Side-chain swaps in a nanobody against a Flavobacterium G domain protein

The target is a G domain-containing protein from Flavobacterium, and the sequence used here may be just one domain of it. The site in question is a surface of helices and loops that mixes charged, polar and hydrophobic side chains.

Target sequence: MRLAILIIGVQNSGKTSTIKKLINQYGDGVGKIMRSSWRNIYMDLRFKSLRLTAYCIPASPTEKNLDLVDRFIDWDNLPQTIILAEQLNGNKYANTISFLTSNGYHIISYNLSNSIGTGIWDRFDSVSERIKLNGRADEILDDIKKYINSNGVI

Starting nanobody (VHH) sequence: QVQLQESGGGLVQAGGSLRLSCAASGSIGRFKLMGWYRQAPGKQRELVAHSLGKNGTLYADSVKGRFTISRDNAKNTVYLQMNSLKPEDTAVYYCNARQRISEDGTLSYWGQGTQVTVSS

The site centers on the target's stretch from Lys64 to Leu78 and its helix from Asn95 to Asn103. Numbering runs sequentially along each chain, without an antibody scheme, and every swap is made in the binder, whose variable loops are CDR1, CDR2 and CDR3. All structures and outcomes here come from calculation, and none from an experiment. Each step is built on the running best and compared with it, beginning with the starting nanobody, which the model cannot place on the target with confidence.

What does Lys32Asn + Arg100Lys do? Computed binding goes down. The pair removes a positive charge from CDR1 and exchanges one basic side chain for another in CDR3. Neither design has a reliable placement, so contacts cannot explain the loss, and the starting sequence stays.

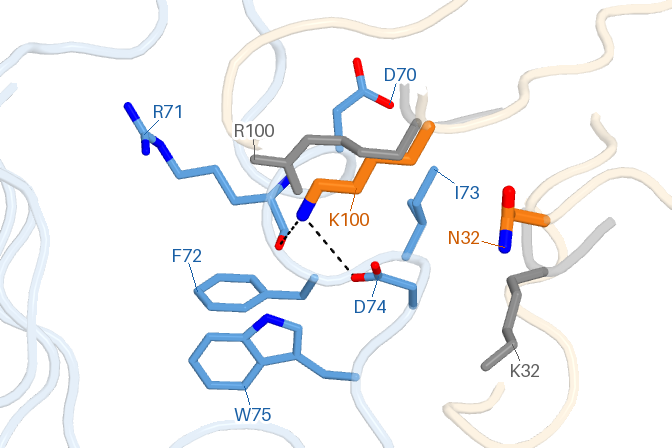
Arg100Lys and Lys32Asn with target residues Asp70 to Trp75, showing old side chains in gray, new ones in orange and the target's in blue. Each close-up shows one of several predicted models, with close polar atoms joined by dashes; the text goes by what most predictions agree on, which may be fewer bonds.

How does Arg98His fare on its own? It is expected to reduce affinity and is dropped. Histidine is shorter than arginine and mostly neutral, so this CDR3 position may need reach or charge, although the binder's placement is too uncertain to show it.

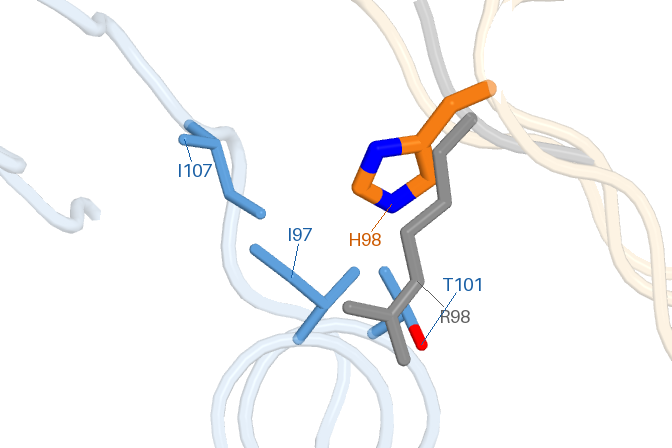
Arg98His with target Ile97, Thr101 and Ile107, the old binder laid onto the new pose.

What happens with Asn55Arg + Arg100Lys? The modelled interaction gets stronger, and this becomes the running best. The binder now settles into a definite position. In CDR2, Arg55 hydrogen-bonds to the backbone of target Phe72, Ile73 and Trp75 and rests against Asp76. In CDR3, Lys100 hydrogen-bonds to the backbone of target Arg71 and lies against Ile73. Arginine can donate hydrogen bonds to several carbonyls at once, which plausibly suits this target loop, but the gain belongs to the pair.

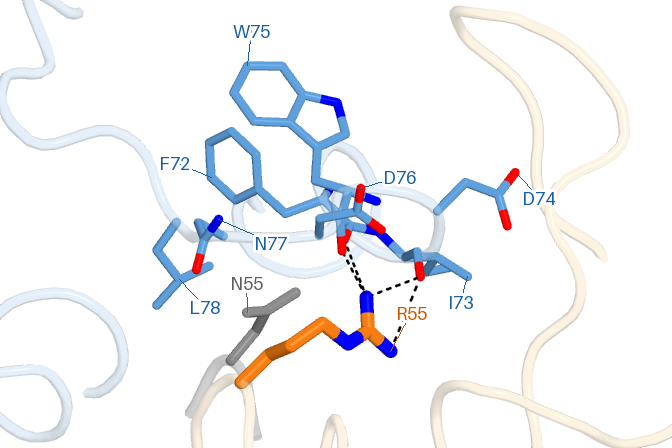
Asn55Arg beside the target loop from Phe72 to Leu78.

Does Thr57Ser + Thr106Lys make a difference? Computed binding is about level, so the running best stands. Ser57 keeps threonine's hydrogen bond to target Asn103, as expected of a bond made through the backbone. Lys106 still touches target Asp70 but loses the hydrogen bond to it, while the backbone of binder Tyr59 gains one to target Ser98. These changes may offset each other.

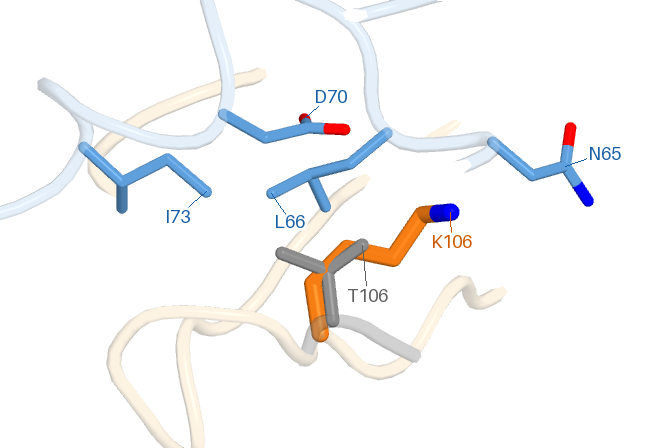
Thr106Lys with target Asn65, Leu66, Asp70 and Ile73.

What comes of Leu33Tyr + Gly56Lys? The pair is predicted to destabilize the complex greatly and is discarded. Binder Leu33 sits against target Val69 and Ile73, and binder Gly56 only grazes target Asn103. After the swaps, no dependable arrangement remains. Both add bulk and polarity, so crowding at either position is a possible cause.

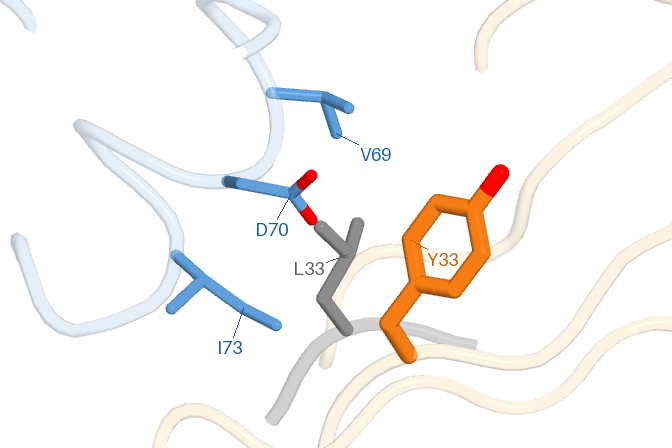
Leu33Tyr with target Val69, Asp70 and Ile73.

And Tyr59Arg + Arg98Tyr? It is strongly disfavored by the calculation and is not kept. In the running best, Tyr59 bonds through its backbone to target Ser102, and Arg98 forms salt bridges with target Asp67 and Asp70. The variant cannot be placed reliably. Taking a positive charge away from that acidic pair is a likely cost, in line with Arg98His, though Arg59 may contribute.

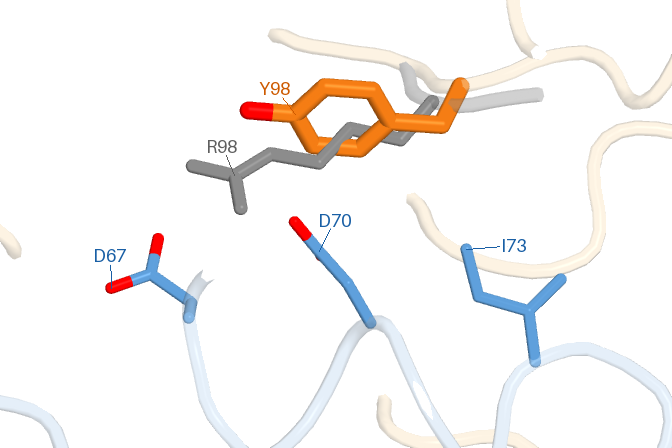
Arg98Tyr with target Asp67, Asp70 and Ile73, the variant laid onto the earlier design's pose.

Where does Tyr59His + Thr106Val lead? Computed binding goes up, and both swaps are carried forward. His59 retains the backbone hydrogen bond to target Ser102. Val106 gives up threonine's hydrogen bond to target Asp70, but stays against that residue and also reaches target Leu66. Valine has a methyl where threonine has a hydroxyl, which may suit the neighboring leucine, although this step does not separate the two swaps.

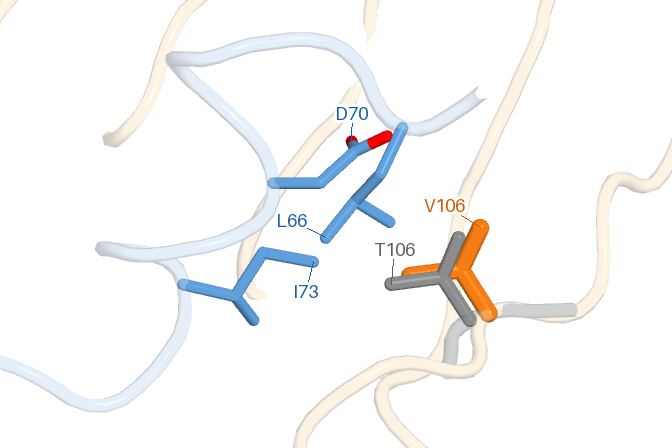
Thr106Val with target Leu66, Asp70 and Ile73.

What is the effect of Leu52Ile + Asp104Tyr? The modelled interaction gets much weaker, leaving the running best unchanged. Binder Leu52 nestles against target Val69, Phe72 and Ile73, while binder Asp104 forms a salt bridge with target Lys64. The variant has no trustworthy fit. Isoleucine branches closer to the backbone and may sit poorly on the hydrophobic patch, and tyrosine cannot replace a negative charge, so either could be responsible.

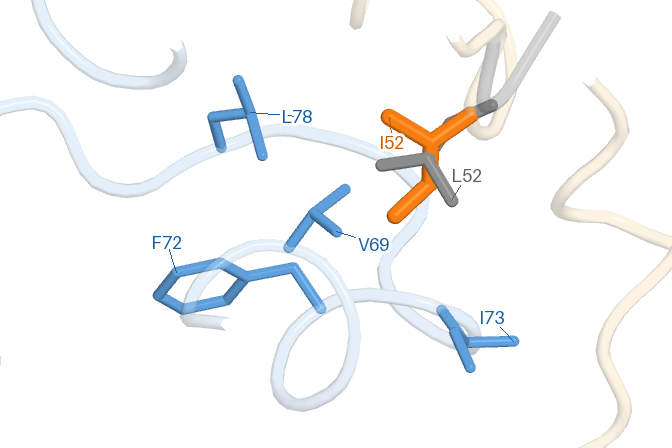
Leu52Ile with target Val69, Phe72, Ile73 and Leu78.

How does the complex respond to Arg55Lys + Val106Ile? The pair is expected to reduce affinity sharply and is set aside. Before the swaps, Arg55 hydrogen-bonds to the backbone of target Ile73 and Trp75, and Val106 touches target Leu66 and Asp70. Afterward the binder's position is uncertain. Lysine keeps the charge but lacks arginine's broad, flat array of donors, and isoleucine may be too large for its place.

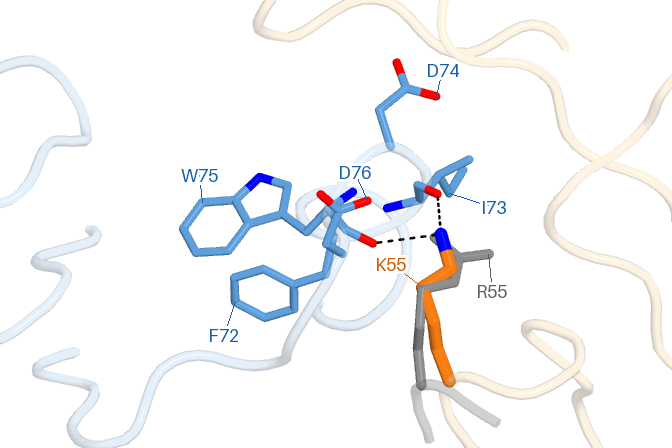
Arg55Lys with target residues Phe72 to Asp76.

What about Arg98Leu + Val106Ile? Computed binding goes down steeply, and neither swap is retained. Leucine cannot make the salt bridges from Arg98 to target Asp67 and Asp70, and the model no longer finds a convincing complex. That fits a need for positive charge at binder position 98, but Ile106, replacing the valine beside target Leu66, is again a suspect.

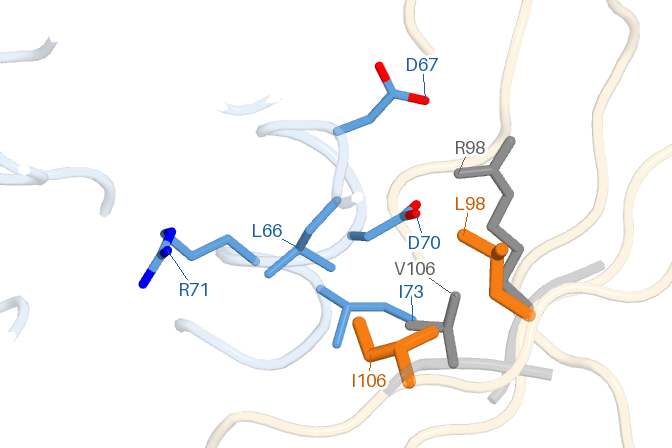
Val106Ile and Arg98Leu with target Leu66, Asp67, Asp70, Arg71 and Ile73.

How does Thr57Pro + His59Tyr turn out? It is predicted to destabilize the complex severely, so the running best holds. Thr57 and His59 use their backbones to bond to target Asn103 and Ser102, respectively, whereas the variant has no settled placement. Proline lacks a backbone NH and restricts the chain's shape. It is the likelier cause, since Tyr59 makes its bond in earlier designs.

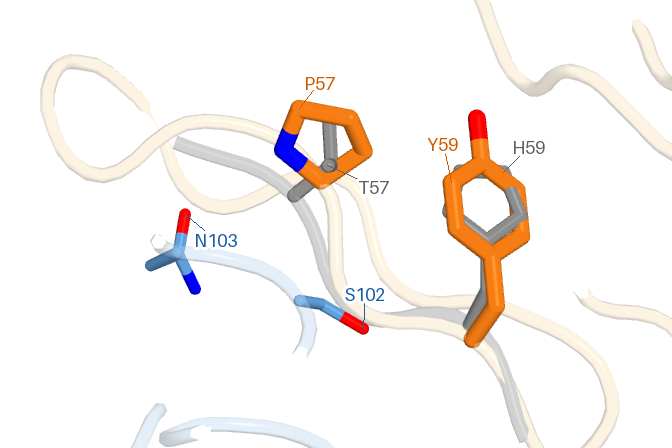
His59Tyr and Thr57Pro with target Ser102 and Asn103, the variant laid onto the earlier design's pose.

What does Lys32Leu do alone? It is expected to enhance affinity and joins the running best. Lys32 lies against target Ile73 and forms a salt bridge with Asp74, whereas Leu32 merely brushes Ile73, so the benefit is probably indirect. Binder Phe31 now meets target Ile73 and Asp74, and Lys100 moves its hydrogen bond from the backbone of target Asp70 to that of Arg71, although Val106 loses touch with target Leu66. Giving up a salt bridge may pay when neighboring residues can then fit better.

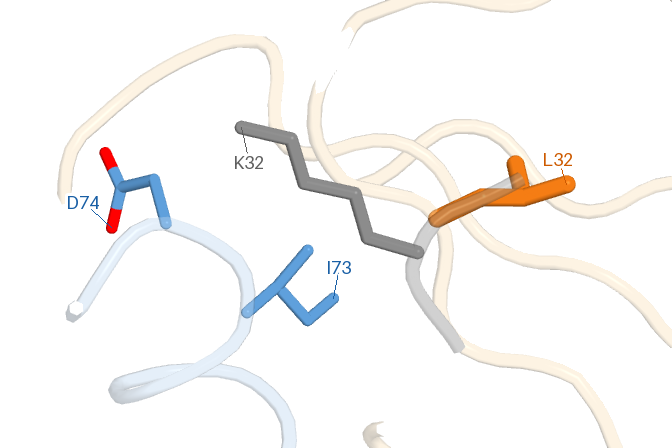
Lys32Leu with target Ile73 and Asp74.

What follows from Leu33Tyr + Val106Ile? The modelled interaction gets far weaker, and the pair is dropped. Leu33 covers target Val69 and Ile73, and Val106 touches target Asp70, but the variant cannot be positioned with confidence. Both swaps have appeared in earlier large losses. This suggests limited room at these positions, though neither is tested alone.

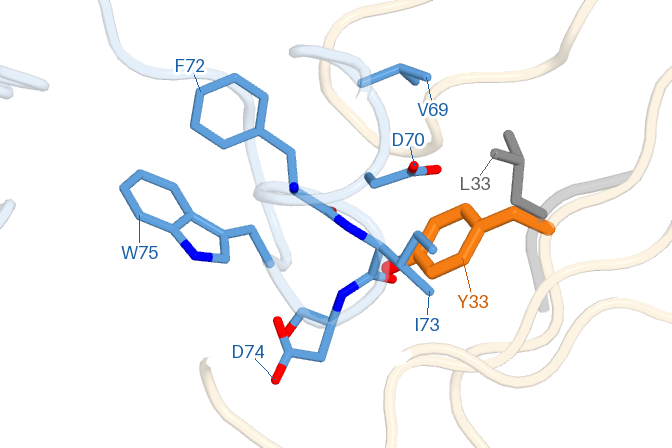
Leu33Tyr with target Val69, Asp70 and Phe72 to Trp75, the variant laid onto the earlier design's pose.

How does Arg55Ile + Glu103Phe compare? It is disfavored by the calculation and goes no further. Ile55 still leans on target Asp76, but its hydrocarbon side chain cannot bond to the backbone of Phe72, Ile73 and Trp75. Glu103 only skims target Ser36, Tyr55, Leu66 and Arg71, and Phe103 finds no consistent partner. Binder Val106 regains target Leu66, while Lys100 stops resting on target Arg71. The missing hydrogen bonds are the most plausible cost.

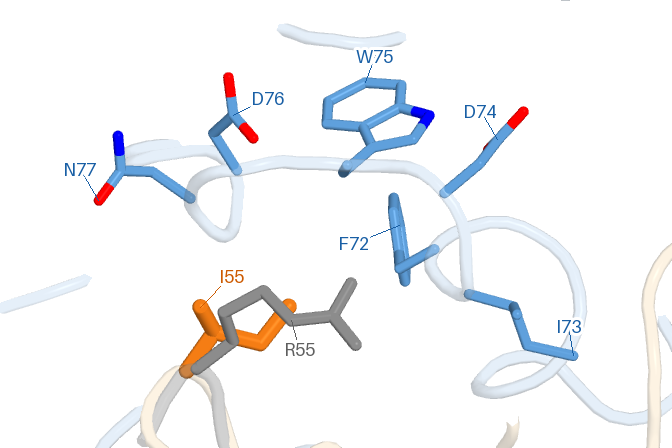
Arg55Ile with target residues Phe72 to Asn77.

What results from Leu32Gly + Leu58Ile? Predicted affinity is essentially unchanged, and the running best remains. Gly32 has the same faint contact with target Ile73 as leucine. Ile58 keeps the contacts with target Ser98 and Phe99 and adds Val69, while binder Phe31 loses target Ile73. Neither leucine appears indispensable.

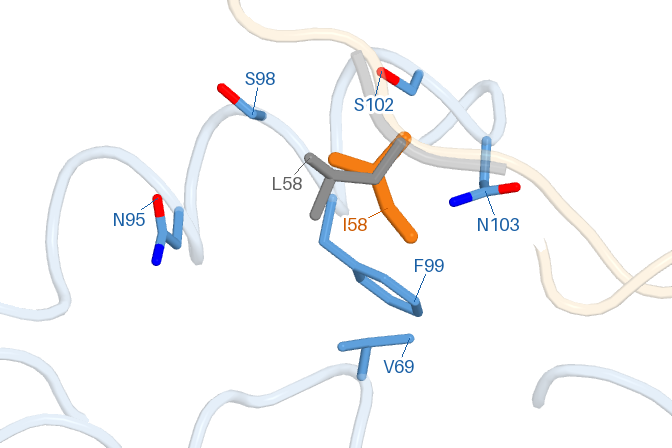
Leu58Ile with target Val69, Asn95, Ser98, Phe99, Ser102 and Asn103.

Does Phe31Tyr + Val106Glu change the picture? Computed binding goes down a long way, and both swaps are rejected. Phe31 lies on target Ile73 and Asp74, and Val106 on target Asp70, while the variant lacks a credible placement. Glutamate would bring a negative charge next to that aspartate, making repulsion a reasonable inference, though the added hydroxyl of Tyr31 could also matter.

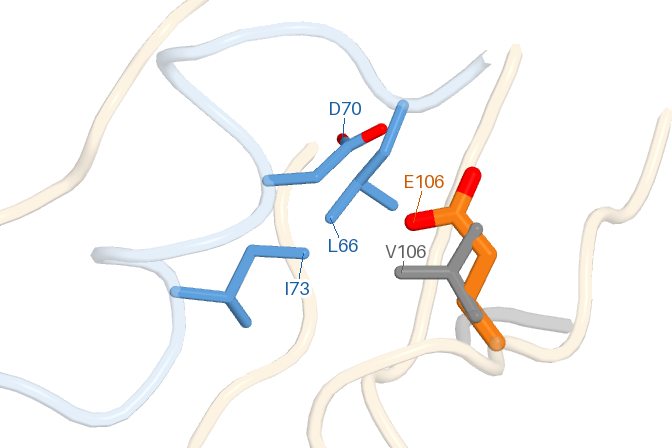
Val106Glu with target Leu66, Asp70 and Ile73, the variant laid onto the earlier design's pose.

What does Leu58Gly + His59Tyr bring? The pair is predicted to stabilize the complex and gives a new running best. Gly58 surrenders leucine's contacts with target Ser98 and Phe99 and only just reaches Ser102. Tyr59 keeps the backbone hydrogen bond to target Ser102, and binder His50 gains contact with target Val69. Removing a side chain may let CDR2 settle more comfortably, but the contacts do not clearly explain the gain or assign it to one swap.

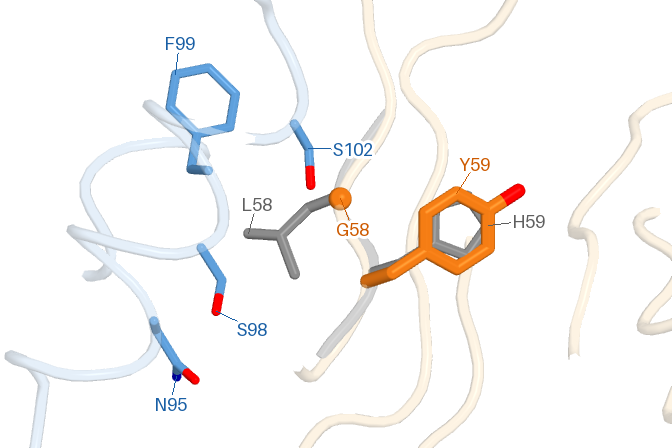
Leu58Gly and His59Tyr with target Asn95, Ser98, Phe99 and Ser102.

How does Gly56Asn + Lys100Arg fare? It is expected to reduce affinity and is not adopted. Where Gly56 grazes target Leu78 and Asn103, Asn56 presses on Leu78 and hydrogen-bonds to the backbone of target Trp75 and Asp76. Arg100 keeps the salt bridge with target Asp74 but bonds to the backbone of Asp70 instead of Arg71. The whole binder shifts: its Leu32 replaces Phe31 against target Ile73 and Asp74, its His50 bonds to target Asn103, and its Leu33 loses target Val69. The new hydrogen bonds apparently do not repay the disturbed packing.

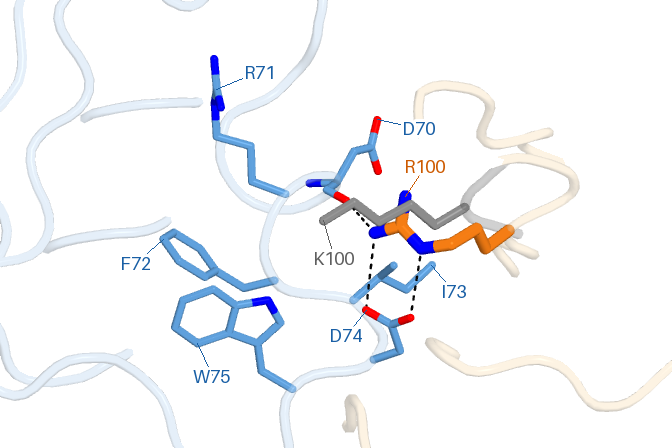
Lys100Arg with target residues Asp70 to Trp75.

The best design overall carries Lys32Leu + Asn55Arg + Leu58Gly + Arg100Lys + Thr106Val, with position 59 back at its original tyrosine. Its computed binding is far stronger than that of the start, and its interface is predicted with moderate confidence.

Final sequence: QVQLQESGGGLVQAGGSLRLSCAASGSIGRFLLMGWYRQAPGKQRELVAHSLGKRGTGYADSVKGRFTISRDNAKNTVYLQMNSLKPEDTAVYYCNARQKISEDGVLSYWGQGTQVTVSS

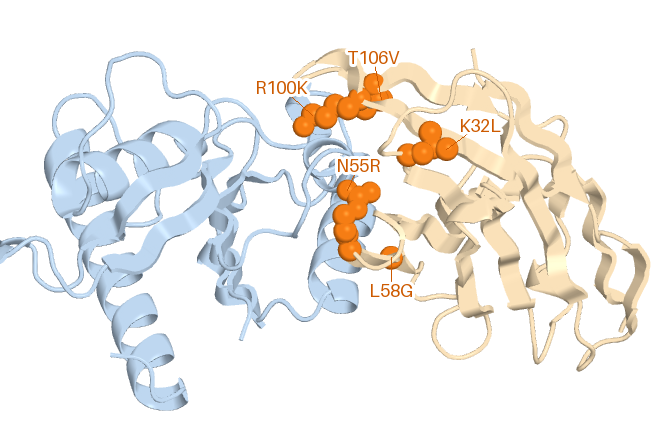
The whole final complex, with the target pale blue, the binder pale orange and the side chains that differ from the start as orange spheres.

On this target, the predictions favor positive side chains around a compact hydrophobic center. That center is binder Phe31, Leu33, His50 and Leu52, which together cover target Val69 and Ile73. Around it, they favor arginine at binder position 55 to grip the target's loop backbone, arginine at 98 to pair with target Asp67 and Asp70, and lysine at 100 beside target Arg71 and Asp74. Binder Arg30 adds a salt bridge with target Asp76, and an acidic residue at 104 complements target Lys64 and Arg71. A small, uncharged side chain such as valine suits binder position 106. Along the target helix, binder positions 57 and 59 bond through their backbones, while framework Leu47 and Lys64 meet target Asn95 and Thr101. Binder positions 32 and 58 appear to need little side chain.

The predictions argue against replacing binder Arg98 and, on evidence from paired swaps only, against replacing Arg55, Leu52 or Asp104, adding bulk at 33 or 56, placing proline at 57, or using isoleucine or glutamate at 106. They favor preserving the packing over target Val69 and Ile73 above adding hydrogen bonds at its edge.